Side-chain replacements in a minibinder for a Fibrobacterota phosphoesterase

The target is a phosphoesterase from Fibrobacterota.

Target sequence: MKIGIVSDTHRNIEYLRTVTDFLVNRQKIVALYHLGDDYDDVKELEELYLEIVQVPGIYDSRYKSGKLAAKALETILGLNILLVHSFEKDAVEDDIVRSDIILYGHTHHYEMRLEDGRLYMNPGHLKGPLEKNMPPTFGLLTIMDREVIATIYSMQFKPVQTLELLRSEGGLYKAT

Starting binder sequence: MKYRVEYRVIDGRDYYFLYAEDGNLLQYVRFDNGKLASIYFVSSESSWDVLALFLREVFYRRRR

Here is the predicted structure of the unmutated complex.
């Protein structure tokens, strides 16, 4: 089961569509997770009939007023996946300890790290060709019964970073 | 009950919404194909203890 991960698209619909076409047509994702900034950018994808789960950025008026959920929890093949825009603002300890995978954005910097059996993943931004000294990137999660493969891709559709993780009752561990 | 639970169908999917006594939305959930698929926390400070009470009411209503 494959999930596309994007964040911080900042109204760059061209980049969002380019990445989404790759994820849908070449990677065959079953859903796209959009981690905010901007929440409404995915409206340009309605014609694809793609399953989309999303959270708002912390400066969205609907986040501030409580009209949109600040965080979401998805369950895929028994893995709990937390979606937040800002890890520091929205991921409290009780959320973290109950999650196998934490997806976040906001910083515009991609990141993948494994700590205490838990994957932390920021797909980076899709705002433009260079933002906060970072090129645009996006993520892919491949979730199987015994393994999780997490990949950060460049806009040239090449892997920038990959983690191959084994699943256990104690969490996620690096292969080998 | 101190909380209020509302049921809605949105785009052919079952949703349940948990409201506080003051009317503020706290959490909501979506079912896909009869199974719990997504849990949404409106506030960063929504508690997992509240979710447990919410889901108990939701599954009670669905047992019918």
């Amino acid at each position: 089961m494959k999930i596309g991960i994007v964040s911080d698209t900042h109204r760059n619909i061209e980049y969002l569509r380019t990445v989404t076409d790759f994820l849908v047509n070449r990677q065959k994702i079953v859903a796209l997770y959009h981690l905010g900034d901007d929440y409404d950018d995915v409206k340009e994808l309605e014609e694809l009939y793609l399953e989309i789960v999303q959270v708002p950025g912390i400066y969205d008026s609907r986040y501030k007023s409580g009209k949109l959920a600040a965080k979401a929890l998805e369950t895929i093949l028994g893995l709990n996946i937390l979606l937040v825009h800002s890890f520091e603002k929205d991921a409290v300890e009780d959320d973290i300890v109950r999650s196998d995978i934490i997806l976040y954005g906001h910083t515009h910097h991609y990141e993948m790290r494994l700590e205490d059996g838990r994957l932390y993943m920021n797909p980076g931004h899709l705002k433009g060709p260079l933002e906060k000294n970072m090129p645009p990137t996006f993520g892919l999660l491949t979730i199987m019964d015994r393994e999780v493969i997490a990949t950060i891709y460049s806009m040239q559709f090449k892997p920038v970073q990959t983690l191959e993780l084994l699943r256990s009752e104690g969490g996620l561990y690096k292969a080998t | 009950m101190k909380y209020r639970v509302e049921y809605r169908v949105i785009d052919g999917r079952d949703y349940y919404f948990l409201y506080a006594e003051d009317g503020n939305l706290l959490q909501y959930v979506r079912f896909d194909n009869g199974k719990l698929a997504s849990i949404y926390f409106v506030s960063s400070e929504s508690s997992w203890d509240v979710l447990a009470l919410f889901l108990r009411e939701v599954f009670y209503r669905r047992r019918r």

All structures and binding outcomes here are computed predictions, and none comes from an experiment.

Which is predicted to bind more tightly, the R13K+W48D mutant or the starting design that serves as the baseline? The baseline, by far. Its R13 forms a salt bridge with target E51, while its W48 lies against target L73, D94, D95 and R98 and hydrogen-bonds to D95. The mutant cannot be placed reliably. An aspartate probably suits those acidic neighbours poorly, though either replacement could contribute.

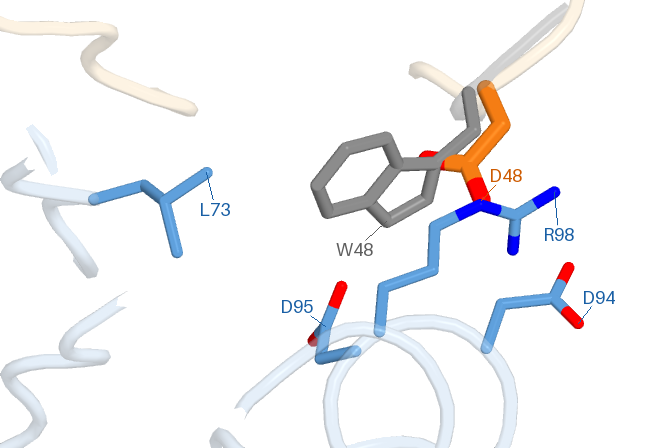
W48D laid onto the earlier pose near target L73, D94, D95 and R98, with the old side chain gray, the new one orange and target residues blue. Dashes in these pictures mark polar contacts in a single prediction; some don't hold up in repeat predictions, and the text doesn't count them.

Should I expect F41V+V42F to boost binding? No, expect a steep decline. In the baseline, F41 pairs its backbone with target A70 and K71 and rests against K71, while V42, in the following loop, meets target G66 and A69. No dependable bound structure emerges for the mutant. The swap may remove useful surface from the strand and crowd the loop.

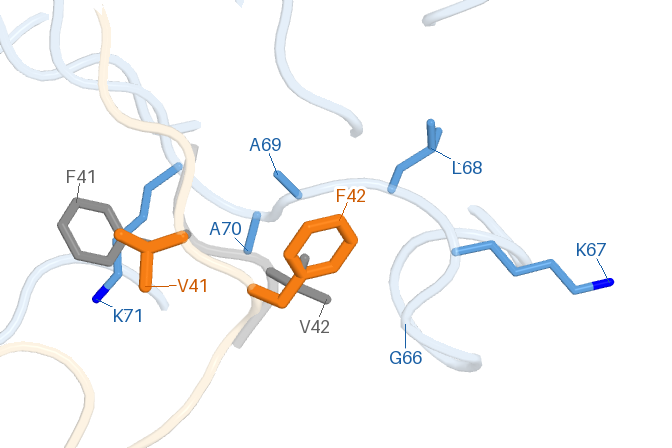
F41V+V42F beside the target stretch from G66 to K71.

After F41W+S46A, does predicted binding go down? No, it goes up, and this mutant becomes the baseline. Binder W41 keeps the backbone bonds and extends its packing from target K71 to A72 and L73, although binder W48 loses touch with L73. Binder position 46 has no lasting target contact before or after. The larger ring is the likelier cause, but it is not tested alone.

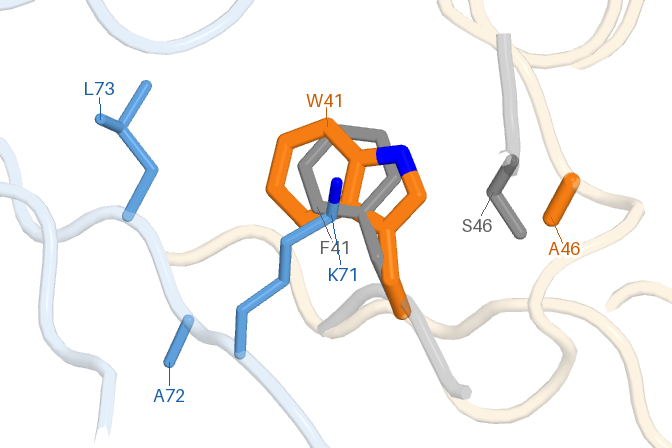
F41W+S46A with target K71, A72 and L73.

Between R13H+V42S and the baseline, which has the tighter modelled binding? The baseline, by a wide margin, and the mutant's position on the target is uncertain. Histidine is shorter than arginine and mostly uncharged, so it probably cannot sustain the salt bridge to target E51. Serine also offers less nonpolar surface than valine to target G66 and A69.

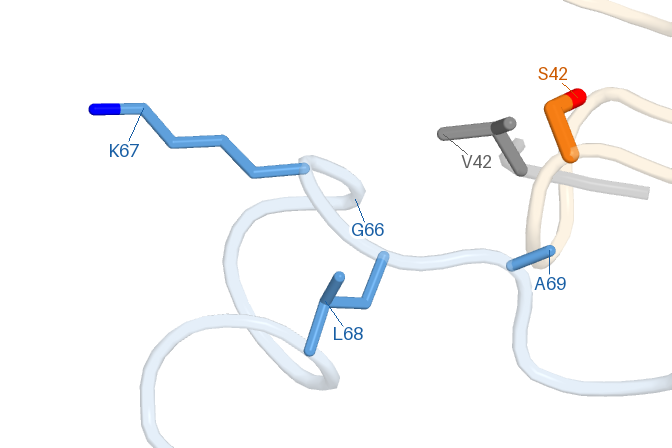
V42S beside target G66, K67, L68 and A69.

Is A37F+I39M likely to strengthen binding? No, a large drop is predicted. Both positions, on the binder's fourth strand, keep their backbone bonds, to target T75 and L73 respectively. Binder M39 still lies against L73 and F37 adds contact with target I76, while binder W41 loses its packing with target A72. These modest shifts do not explain so large a drop.

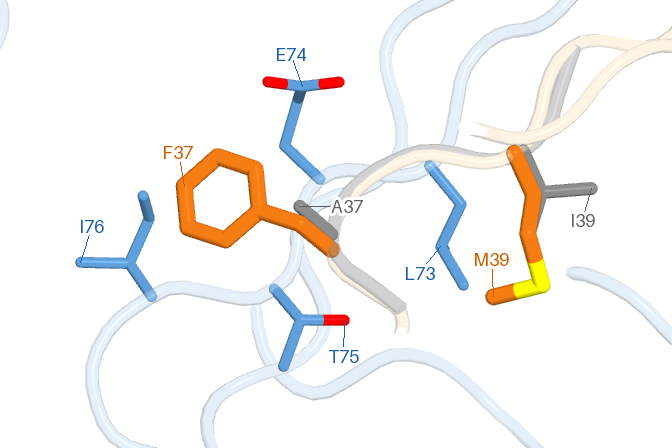
A37F+I39M with target L73, E74, T75 and I76.

Does computed binding fall with R8K? No, it stays about level, and the baseline keeps R8. This position on the binder's first strand makes no persistent target contact with either side chain, and the positive charge is preserved.

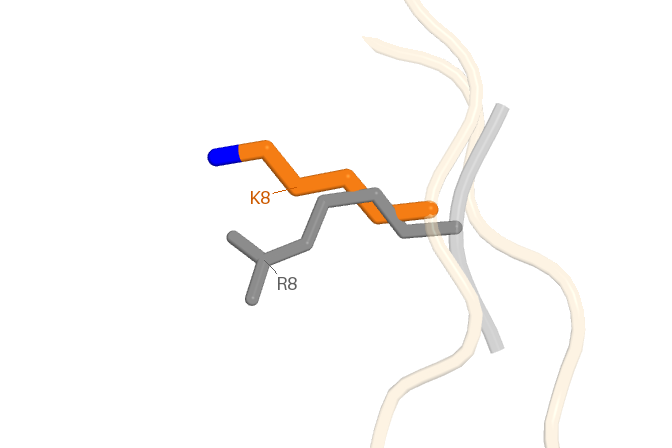
R8K, with no target residue near enough to draw.

Which should hold the target more tightly, W41Y+W48D or the baseline? The baseline is strongly favored in the prediction. Its W41 covers target K71, A72 and L73, and its W48 reaches target D94, D95 and R98. The mutant sits differently, with neither new residue in steady contact. Losing both broad rings plausibly removes the anchors of the original arrangement.

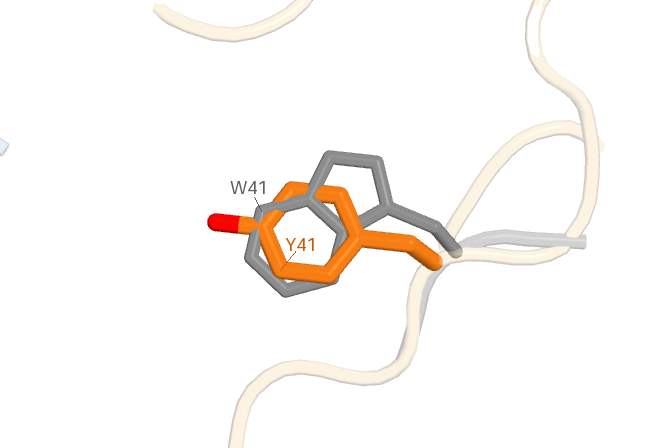
W41Y with the old binder laid onto the new pose and no target residue near enough to draw.

Can I expect tighter binding from R13K+L36I? No, expect a decline. Binder position 36 only grazes target T75 as either leucine or isoleucine, but K13 loses the salt bridge to target E51. This suggests that arginine's reach and forked tip matter beyond its charge, although an effect of L36I cannot be excluded.

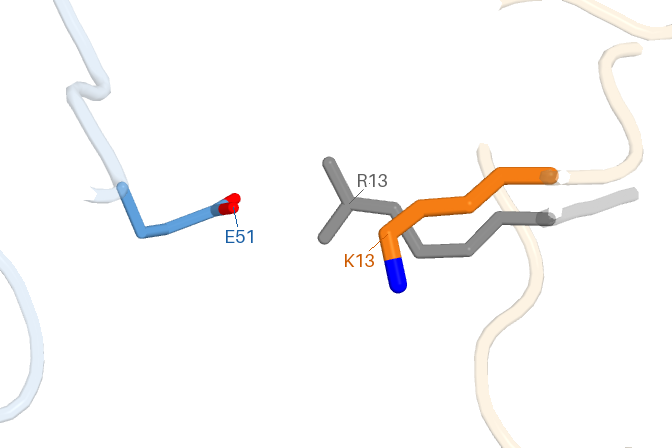
R13K with target E51.

Does I39F+Y40N lower predicted binding? Yes, sharply. In the baseline, I39 pairs its backbone with target L73 and nestles against that residue, while Y40 lies over target A69 and A72. The mutant finds no convincing placement. A bulky ring at 39 and a short polar group at 40 may together spoil the fit of the paired strands.

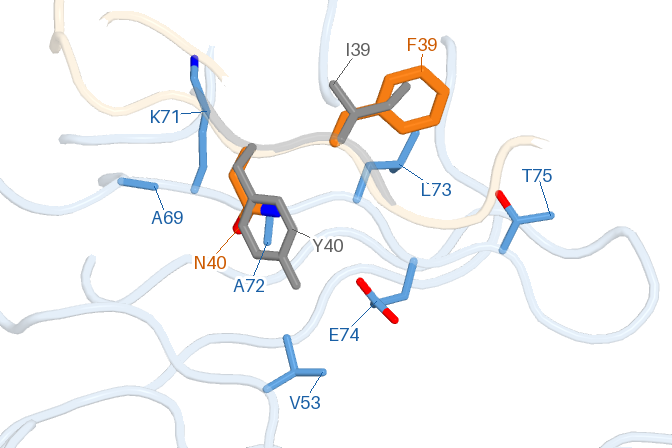
I39F+Y40N near target V53, A69, A72 and L73.

Set F17Y+N24R beside the baseline: which is predicted to bind better? The mutant, so both replacements are carried forward. Binder position 17 is on the second strand and 24 is in a loop, and neither holds a target contact before or after. The contacts leave this gain unexplained.

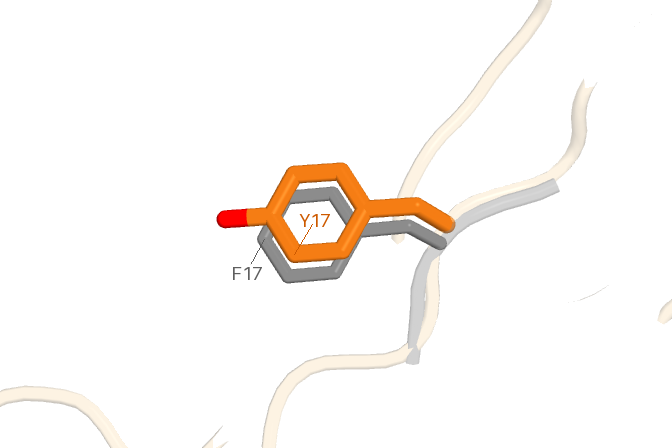
F17Y, with no target residue close enough to show.

Should S38L+Y40E improve binding? No, expect a severe decline. The binder shifts to another pose, where L38 merely brushes target L77 in place of serine's hydrogen bond to target E74. Binder E40 keeps none of tyrosine's packing with target A69 and A72. Repulsion from E74 and added bulk at 38 are both plausible causes.

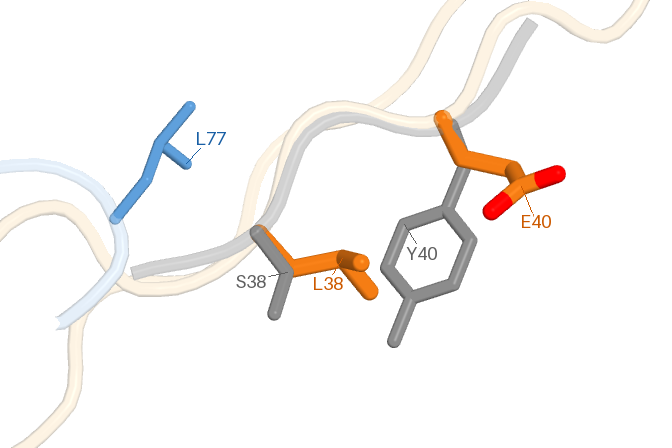
S38L+Y40E near target L77, with the old binder laid onto the new pose.

With S38G, does modelled binding weaken? No, it strengthens, and this mutant is the new baseline. Glycine gives up the hydrogen bond to target E74 and only skims L73 and E74. However, binder Y40 now hydrogen-bonds to E74 while leaving target A69, and binder V42 gains target L68. Binder R30 loses its salt bridge to target E51. Removing the side chain seems to let the neighbours settle into a better fit.

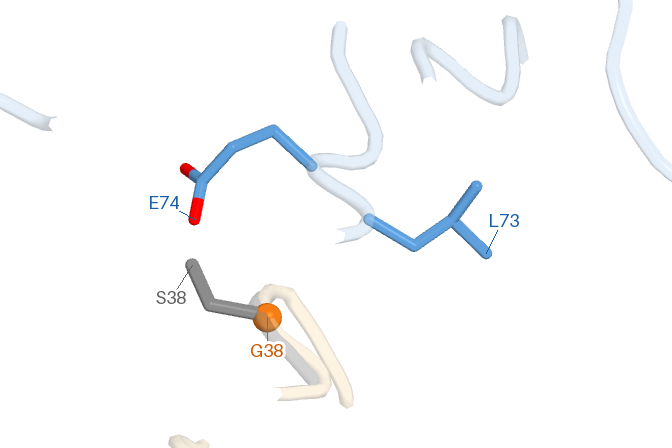
S38G beside target L73 and E74.

Which has the higher predicted affinity, I39V or the baseline? Neither; they look equivalent, and I39 stays. Valine keeps the backbone bond to target L73 but loses the side-chain packing there. That packing appears dispensable when a similarly branched, strand-friendly residue maintains the pairing.

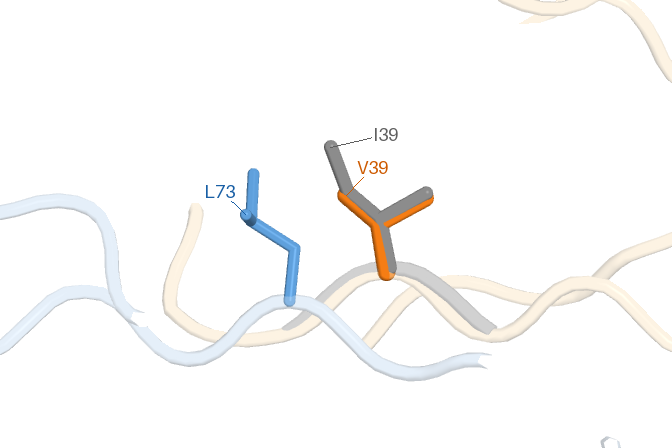
I39V beside target L73.

Would A37Y+W48D be expected to help binding? No, a large loss is predicted, with no trustworthy pose. Baseline A37 bonds through its backbone to target T75, and W48 packs against target D94 and R98 and hydrogen-bonds to D95. As in the other W48D mutants, a negative charge replaces a ring beside acidic residues. Yet the A37F mutant also fares badly, so the ring at 37 may share the blame.

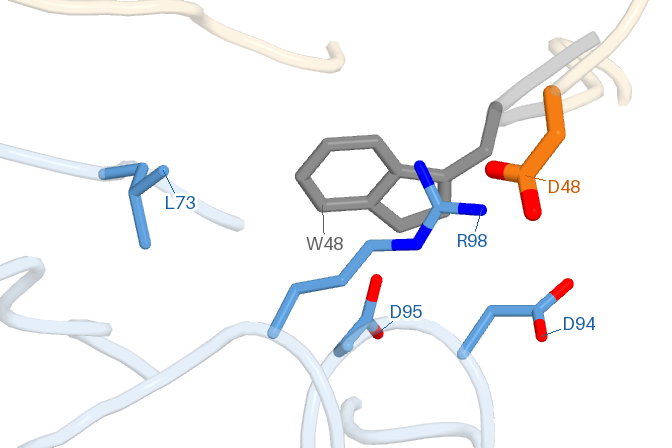
W48D laid onto the earlier pose, with target L73, D94, D95 and R98.

Does predicted binding drop after W41M+W48N? Yes, a long way. Binder M41 retains the backbone bonds and the contact with target K71 but no longer covers A72 or L73. Binder N48 hydrogen-bonds to target D94 and R98, without tryptophan's packing or its bond to D95. The new polar contacts apparently cannot make up for the lost aromatic surface.

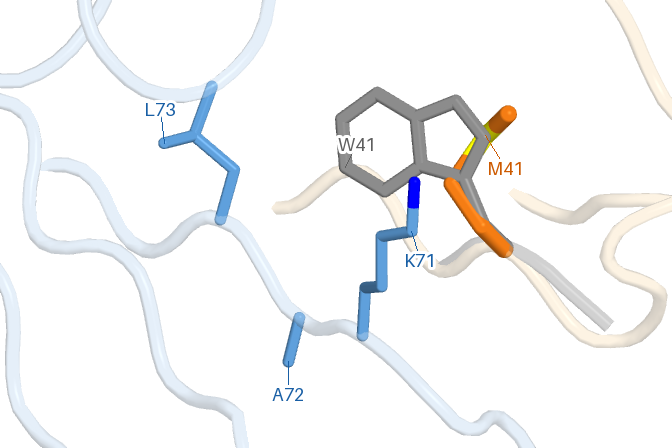
W41M with target K71, A72 and L73.

Of R30H and the baseline, which is computed to bind more tightly? The baseline. Its R30, on the third strand, now forms a salt bridge with target E74, and histidine reduces this to a hydrogen bond. Binder Y40 regains target A69, but that seems too little to offset the lost charge pairing.

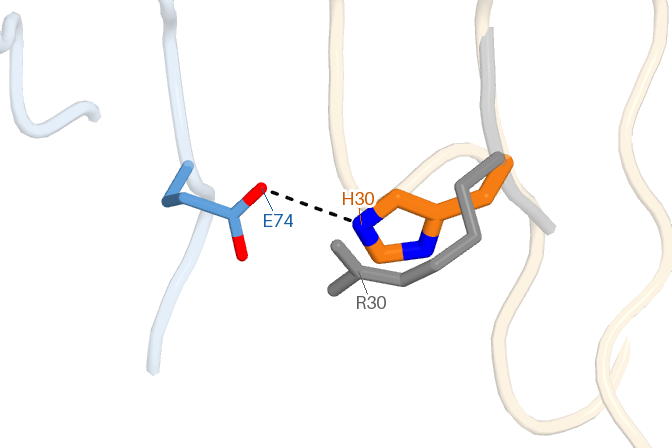
R30H with target E74.

Should I expect a gain in binding from G38V? No, expect a loss. Valine packs against target V53 and E74, and earlier contacts return: binder R30 with target E51, Y40 with A69, and W48 with L73. In exchange, binder R30 loses target E74, A37 loses its backbone bond to T75, and I39 stops packing against L73. Bulk here probably disturbs the strand pairing, which fits glycine outdoing serine and the poor showing of the S38L mutant.

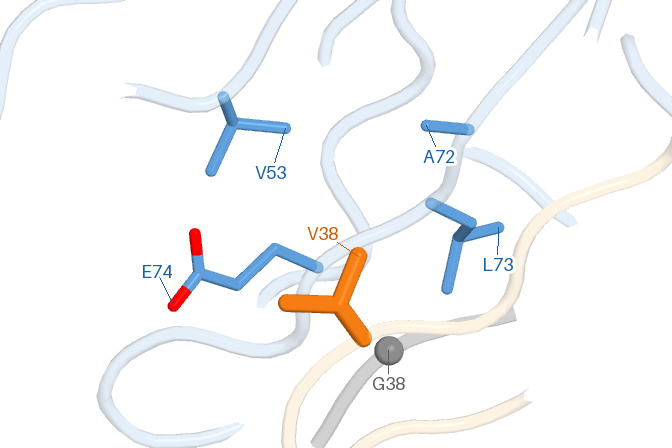
G38V among target V53, A72, L73 and E74.

Is binding predicted to decrease with Y40R? No, it stays roughly level, and Y40 is retained. Arginine keeps the contact with target A72, adds A69 and turns the hydrogen bond to E74 into a salt bridge, while binder V42 loses target L68. The gains and losses may simply cancel.

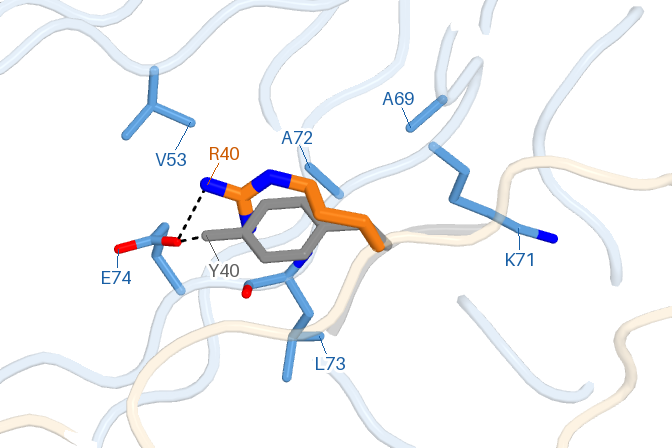
Y40R near target A69, A72 and E74.

Which design is best overall? The one carrying F17Y+N24R+S38G+F41W+S46A, which has a confidently modelled interface and is predicted to bind far better than the start.

Final binder sequence: MKYRVEYRVIDGRDYYYLYAEDGRLLQYVRFDNGKLAGIYWVSSEASWDVLALFLREVFYRRRR

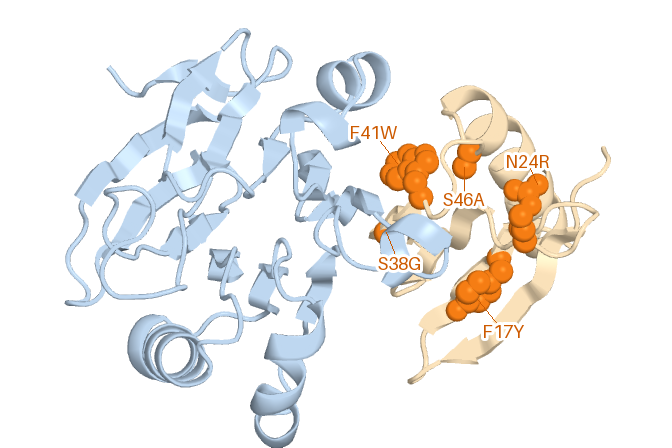
The whole final complex, with the target pale blue, the binder pale orange and side chains that differ from the start as orange spheres.

What does this target want from a binder? The predictions favor a strand that pairs its backbone with target A70, K71, L73 and T75 through binder positions 37, 39 and 41. Along it they favor a small alanine at 37, glycine at 38, isoleucine or valine at 39, and tryptophan at 41. Position 40 takes tyrosine or arginine, each able to lie against target A72 and bond to E74. Around that strand, the favored binder has valine at 42 against the target loop, tryptophan at 48 against target D94, D95 and R98, and arginines at 13 and 30 for target E51 and E74.

The predictions disfavor bulk at binder position 38 and histidine at 30. On the less direct evidence of paired replacements, they also disfavor shorter side chains at 13, aromatic rings at 37, 39 or 42, short polar or acidic residues at 40 or 48, and shrinking the side chain at 41.